# Fitting a helical minibinder to a DUF4384 domain

The binder covers a surface built mostly from loops, where exposed aromatic and aliphatic side chains lie among asparagines, glutamines and charged groups. That surface belongs to a DUF4384 domain-containing protein from Bacteroidota, and our 75-residue minibinder meets it with its first and third helices.

Target sequence: MKKSLFVFFLCLMSFASTNAQTSTSNTKTTVASPDSNVNFRLYQTNNRWTFLKLDTRTGVIMHVQYSTDSDAMQYELNSMPLAEGEDAKSGRFFLYPTENTFNFILLDQVDGRVWQVQWNIDKNKRGIWRIY

Starting binder: HHHDDDDDEDKKEVEKLYSEVFDIMNGSGIDKESEEYRKKILKEIPKVKKKLKKVKKGLNFLLLEDLLEILLKQL

Nothing here is measured: every structure and outcome is a computed prediction. Each mutant is made from, and compared with, the best sequence so far, which we call the working design. Mutations always refer to the binder.

## 1. L59I, L62Q, D66N

Together, L59I, L62Q and D66N are expected to reduce affinity sharply. On helix 3 of the starting binder, Leu59 rests against the target's Gln65, Leu62 against its Trp49 and Ser67, and Asp66 forms a salt bridge with its Arg48. The mutant gives up a hydrophobic side chain and a charge, and has no reliable placement.

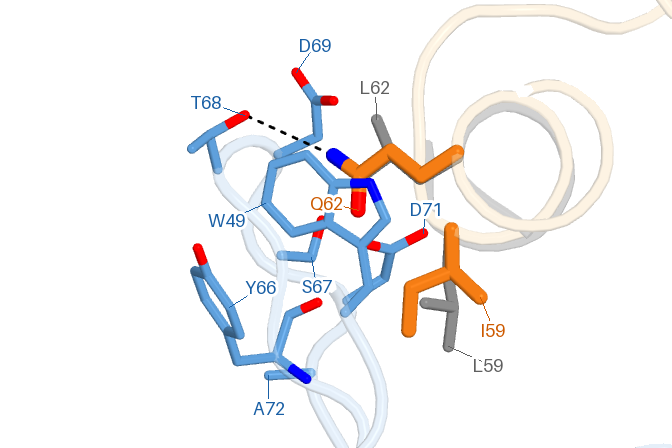
L59I and L62Q near the target's Trp49, Ser67 and Asp71, with old side chains gray, new ones orange and target residues blue. These views use one predicted model apiece and draw its polar contacts as dashes; only those that persist from model to model count as bonds in the text.

## 2. M25R, G58Q, E65D

With M25R, G58Q and E65D, the design is far inferior by the score. The original residues only graze the target: Met25 at Thr101 and Phe102, Gly58 at Asp69 and Asp71, and Glu65 at Arg48. Such light contacts do not explain why the binding mode becomes uncertain.

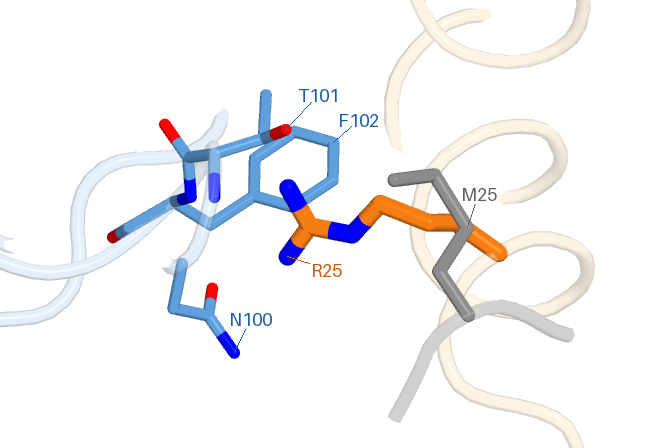
M25R overlaid on the working design's pose, beside the target's Asn100, Thr101 and Phe102.

## 3. V14A, E15I, L62M

Combining V14A, E15I and L62M is expected to reduce affinity greatly. On helix 1, Val14 brushes the target's Ile121, while Glu15 lies against Ile121 and Asp122. No dependable pose emerges, so we cannot tell whether the trouble lies there or with methionine beside the target's Trp49.

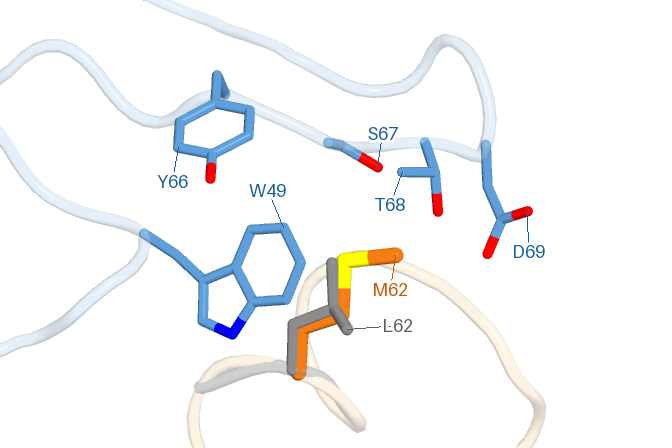
L62M beside the target's Trp49 and Ser67.

## 4. E15D, L59I, L63F

The E15D, L59I, L63F mutant is inferior by the score. Asp15 keeps its neighbours, Ile59 trades packing on the target's Gln65 for Asp71, and Phe63 reaches beyond Ile121 to Asn47 and Gln65. The binder's Asp66 gains a hydrogen bond to Asn47 but loses one to the Trp49 backbone, along with its packing on Arg48. The larger ring may be unsettling helix 3.

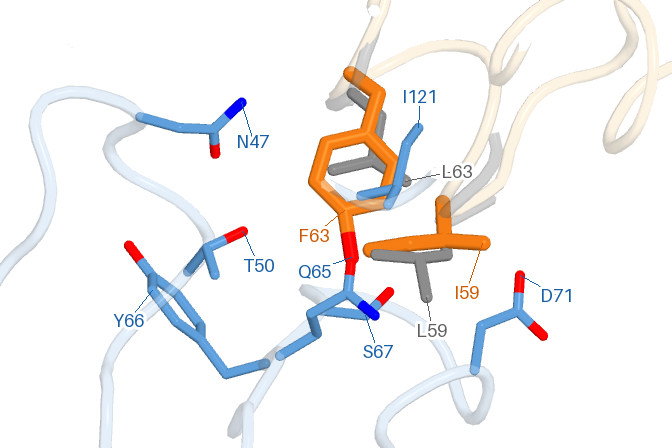
L59I and L63F among the target's Asn47, Gln65, Asp71 and Ile121.

## 5. Y18W, D66E, I70Y

A large reduction in affinity is expected from Y18W, D66E and I70Y. The binder's Tyr18 hydrogen-bonds to the target's Asn47 and nestles against Trp119 and Ile121, while Ile70 touches Thr101. All three replacements are bigger, so crowding is plausible, but the prediction settles on no clear arrangement.

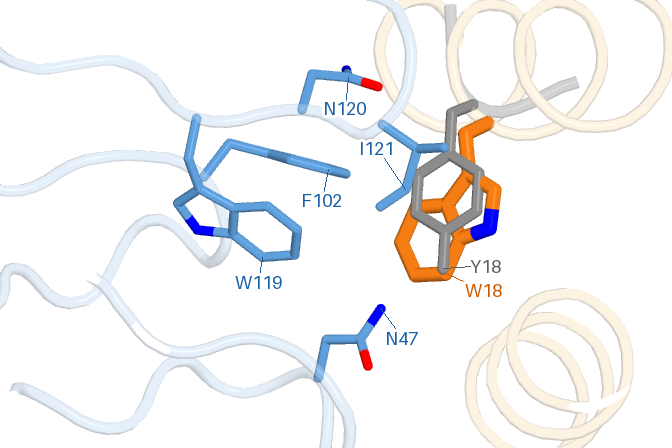
Y18W near the target's Asn47, Trp119 and Ile121.

## 6. D5E, L62K, D66S

D5E, L62K and D66S yield a design that is inferior by the score. Position 5 has no lasting target contact either way. Lys62 keeps the target's Trp49, loses Ser67 and forms a salt bridge with Asp69. Ser66 hydrogen-bonds to Asn47 and Trp49 but leaves Arg48. These new polar contacts apparently do not repay the exchange.

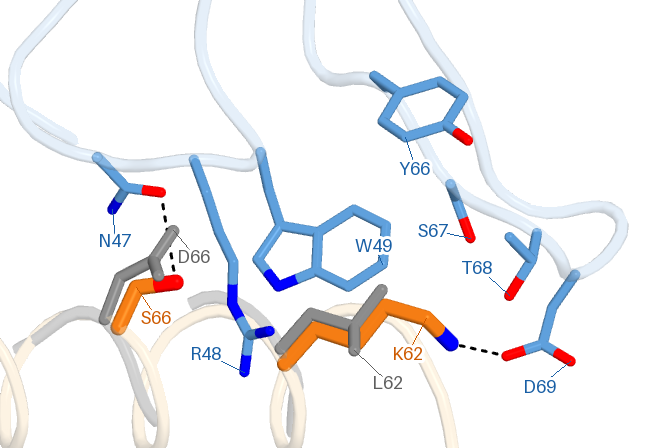
L62K and D66S beside the target's Asn47, Arg48, Trp49 and Asp69.

## 7. G58S, E65R, I70V

Introducing G58S, E65R and I70V is expected to reduce affinity substantially. The complex is too uncertain to read. Arginine at binder position 65 could repel the target's Arg48, valine offers Thr101 less surface, and serine restricts a loop that had a flexible glycine.

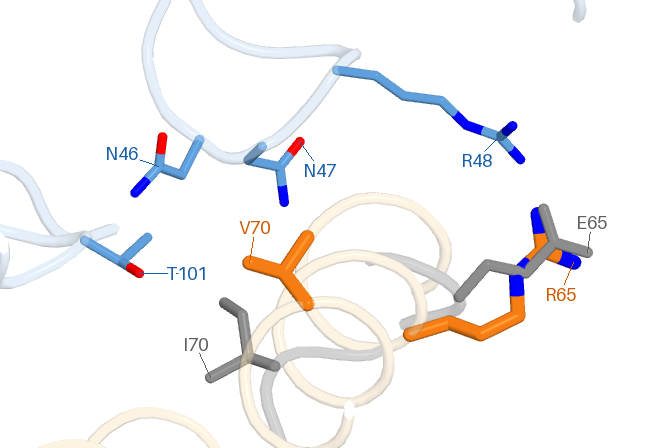
I70V and E65R near the target's Asn47, Arg48 and Thr101.

## 8. S19R, L59E, D66N

By the score, S19R, L59E and D66N make a much inferior binder. Ser19 originally hydrogen-bonds to the target's Asp122 and sits against Lys125. The mutant docks without confidence, perhaps because it brings like charges together: Arg19 near the target's Lys125, and Glu59 near its Asp71.

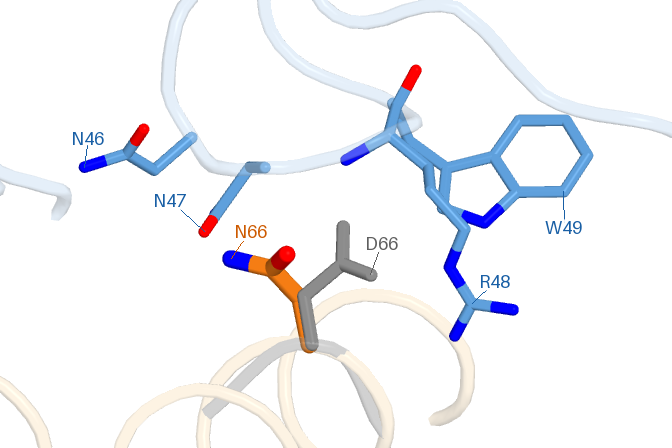
D66N overlaid on the working design's pose, beside the target's Asn47, Arg48 and Trp49.

## 9. M25Q, L62I, E65Q

M25Q, L62I and E65Q are expected to reduce affinity. Gln25 adds a hydrogen bond to the target's Thr101, Ile62 retains Trp49 and Ser67, and binder position 65 still only skims Arg48. The contacts leave this decline unexplained.

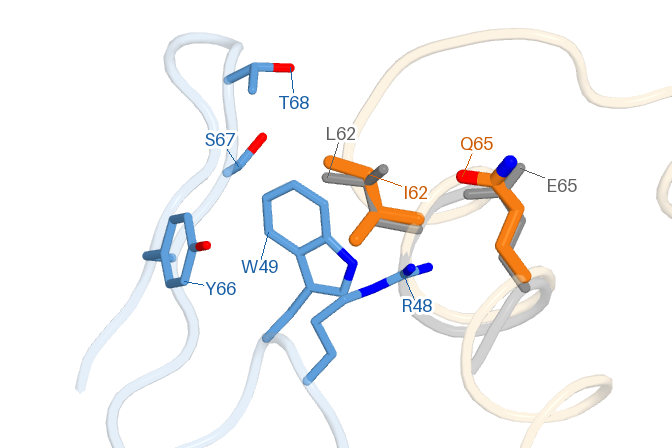
L62I and E65Q beside the target's Arg48, Trp49 and Ser67.

## 10. Y18H, S19N, L62S

The mutant carrying Y18H, S19N and L62S is markedly inferior by the score, and its position on the target is unresolved. Histidine offers less surface than tyrosine to the target's Trp119 and Ile121, and serine far less than leucine to Trp49. Both helices may lose their grip at once.

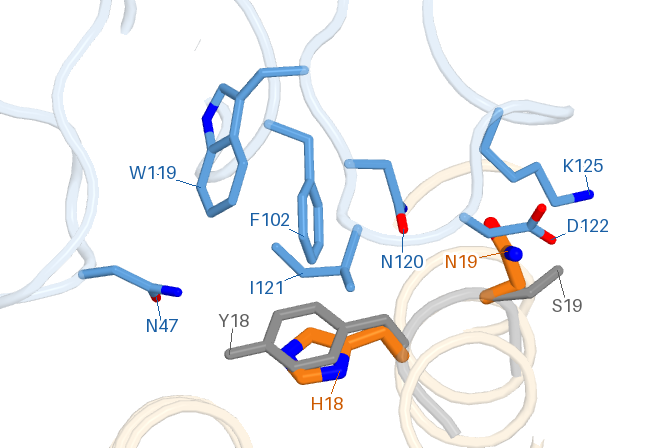
S19N and Y18H overlaid on the working design's pose, near the target's Trp119, Ile121, Asp122 and Lys125.

## 11. K40A, L59I, D66N

K40A, L59I and D66N are expected to reduce affinity steeply, again without a trustworthy pose. Lys40, on helix 2, has no stable contact with the target. Suspicion falls on the pair shared with mutant 1, which changes the branching beside the target's Gln65 and puts an amide beside Arg48, though neither change is tested alone.

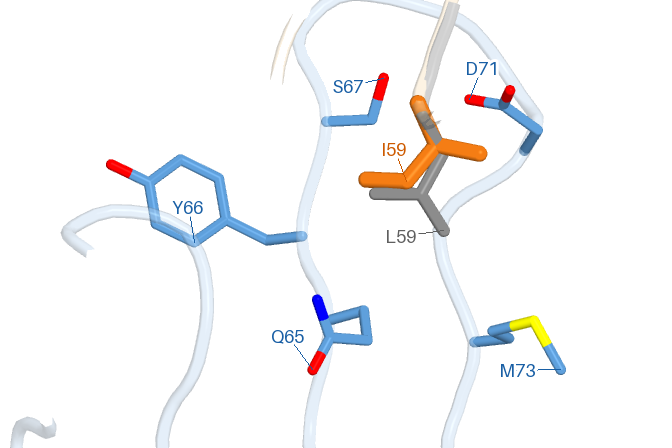
L59I near the target's Gln65, Ser67 and Asp71.

## 12. V21L, F22N, M25Q

V21L, F22N and M25Q are expected to enhance affinity greatly, and this becomes the working design. Leu21 leans on the target's Phe102, which valine scarcely reached. Phe22 lay against Phe102, Gln118 and Lys125, whereas Asn22 keeps Phe102 and hydrogen-bonds to Gln118 and Asn120. Gln25 lies against Asn100 and bonds to both the side chain and backbone of Thr101.

Binder neighbours join in: Asn26 gains hydrogen bonds to the target's Asn103 and Gln118, and the Tyr18 backbone to Asn120. Some contacts disappear, including the bond from Ser19 to the target's Asp122.

Amides both donate and accept hydrogen bonds, which probably suits this amide-rich patch. The credit belongs to the set, especially as M25Q also appears in the inferior mutant 9.

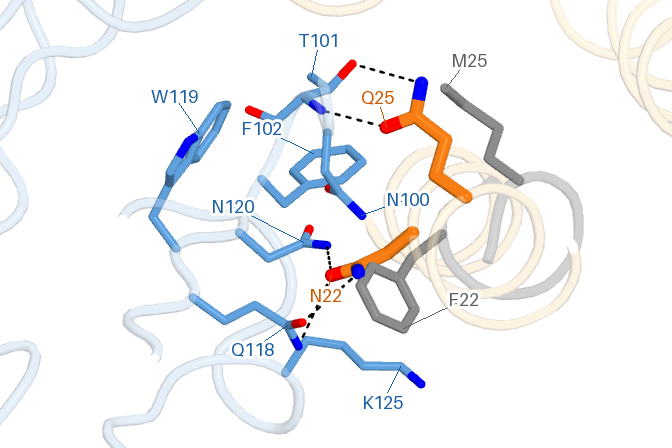
F22N and M25Q beside the target's Asn100, Thr101, Phe102, Gln118 and Asn120.

## 13. Y18M, Q25L, D66S

Adding Y18M, Q25L and D66S leaves the design far inferior by the score. Met18 still touches the target's Phe102 and Ile121 but loses the hydrogen bond to Asn47. Leu25 cannot reproduce glutamine's bonds to Thr101, and Ser66 holds only the Arg48 backbone. The binder's Leu21 also slips off Phe102, and Asn26 loses its bond to Asn100, suggesting that helix 1 has loosened.

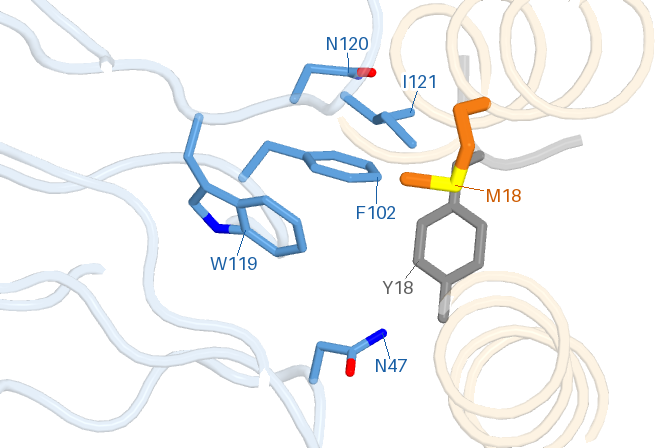
Y18M among the target's Asn47, Phe102, Asn120 and Ile121.

## 14. N22S, N26S, L62N

With N22S, N26S and L62N, affinity is expected to fall considerably. Ser22 keeps the target's Phe102 and Gln118 but misses Asn120. Ser26 loses the bonds to Asn100, Asn103 and Gln118, while Asn62 stays against Trp49. Serine is likely too short to span this network as asparagine does.

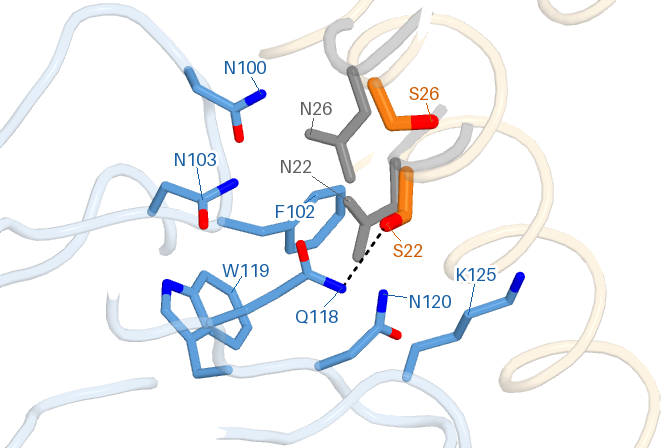
N22S and N26S near the target's Asn100, Asn103, Gln118 and Asn120.

## 15. L21V, E65R, D66V

The combination of L21V, E65R and D66V is far inferior by the score and has no convincing placement. Valine at 21 presumably weakens contact with the target's Phe102. Arg65 and Val66 also replace two acids near the target's Arg48, and the added positive charge could be unwelcome, as suspected in mutant 7.

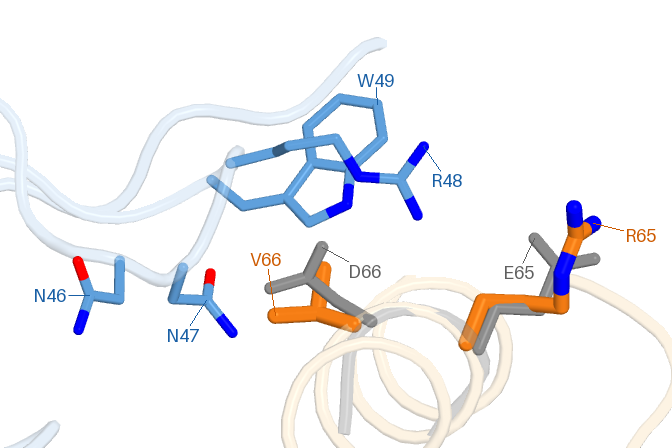
D66V and E65R overlaid on the working design's pose, beside the target's Asn47, Arg48 and Trp49.

## 16. E33G, L59M, D66A

E33G, L59M and D66A are expected to enhance affinity, and all three are kept. Loop position 33 makes no persistent target contact. Flexible Met59 adds the target's Ser67 to the Gln65 and Asp71 that leucine touched, and the binder's Ile70 picks up Asn47.

Surprisingly, Ala66 gives up aspartate's hydrogen bonds and salt bridge, only brushing Asn47, Arg48 and Trp49. Those bonds are dispensable in this setting, although we cannot say that alanine itself helps.

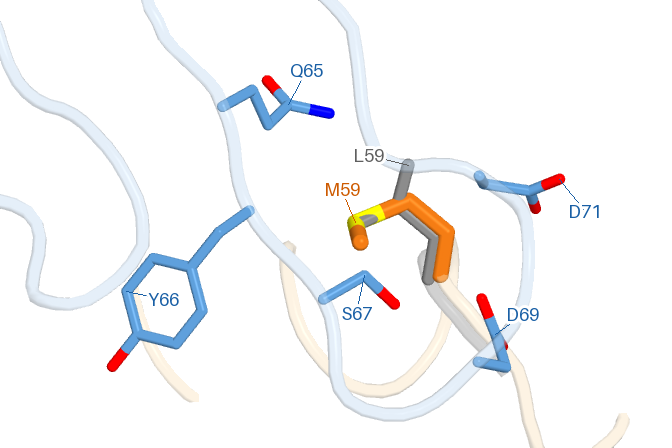
L59M beside the target's Gln65, Ser67 and Asp71.

## The final design

Mutant 16 is the best overall, far superior to the start by the score and with a confidently predicted interface. It carries V21L, F22N, M25Q, E33G, L59M and D66A.

Final binder: HHHDDDDDEDKKEVEKLYSELNDIQNGSGIDKGSEEYRKKILKEIPKVKKKLKKVKKGMNFLLLEALLEILLKQL

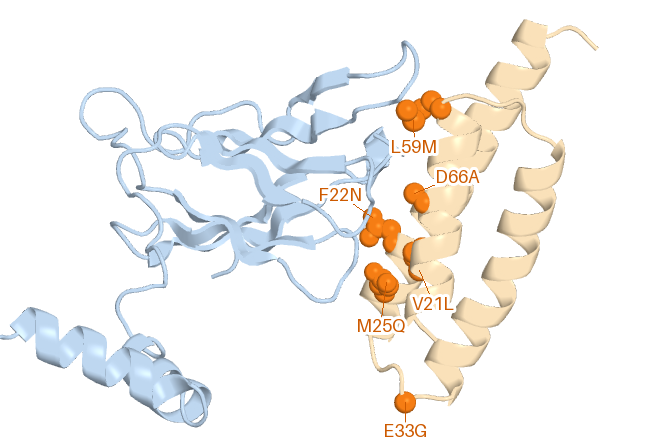
The final complex, with the target pale blue, the binder pale orange and side chains that differ from the start as orange spheres.

## What this target wants

On helix 1, the predictions favor hydrophobic packing alongside a network of amides. Tyr18 covers the target's Phe102, Trp119 and Ile121 while bonding to Asn47, and Leu21 adds to the cover on Phe102. Asn22, Gln25 and Asn26 hydrogen-bond to the target's Asn100, Thr101, Asn103, Gln118 and Asn120, and Asp23 pairs with its Lys125.

On helix 3, they favor nonpolar, nonaromatic side chains: Met59 by the target's Gln65 and Ser67, Leu62 on Trp49, Leu63 on Ile121, and Ile70 by Asn47 and Thr101. Position 66 can be alanine, with the binder's Glu69 supplying a salt bridge to the target's Arg48.

The predictions argue against replacing Tyr18 or Leu62, shortening the asparagines at 22 and 26, using isoleucine at 59, or placing a positive charge near the target's Arg48. Every mutation is tested alongside others, so these cautions are inferences from combinations.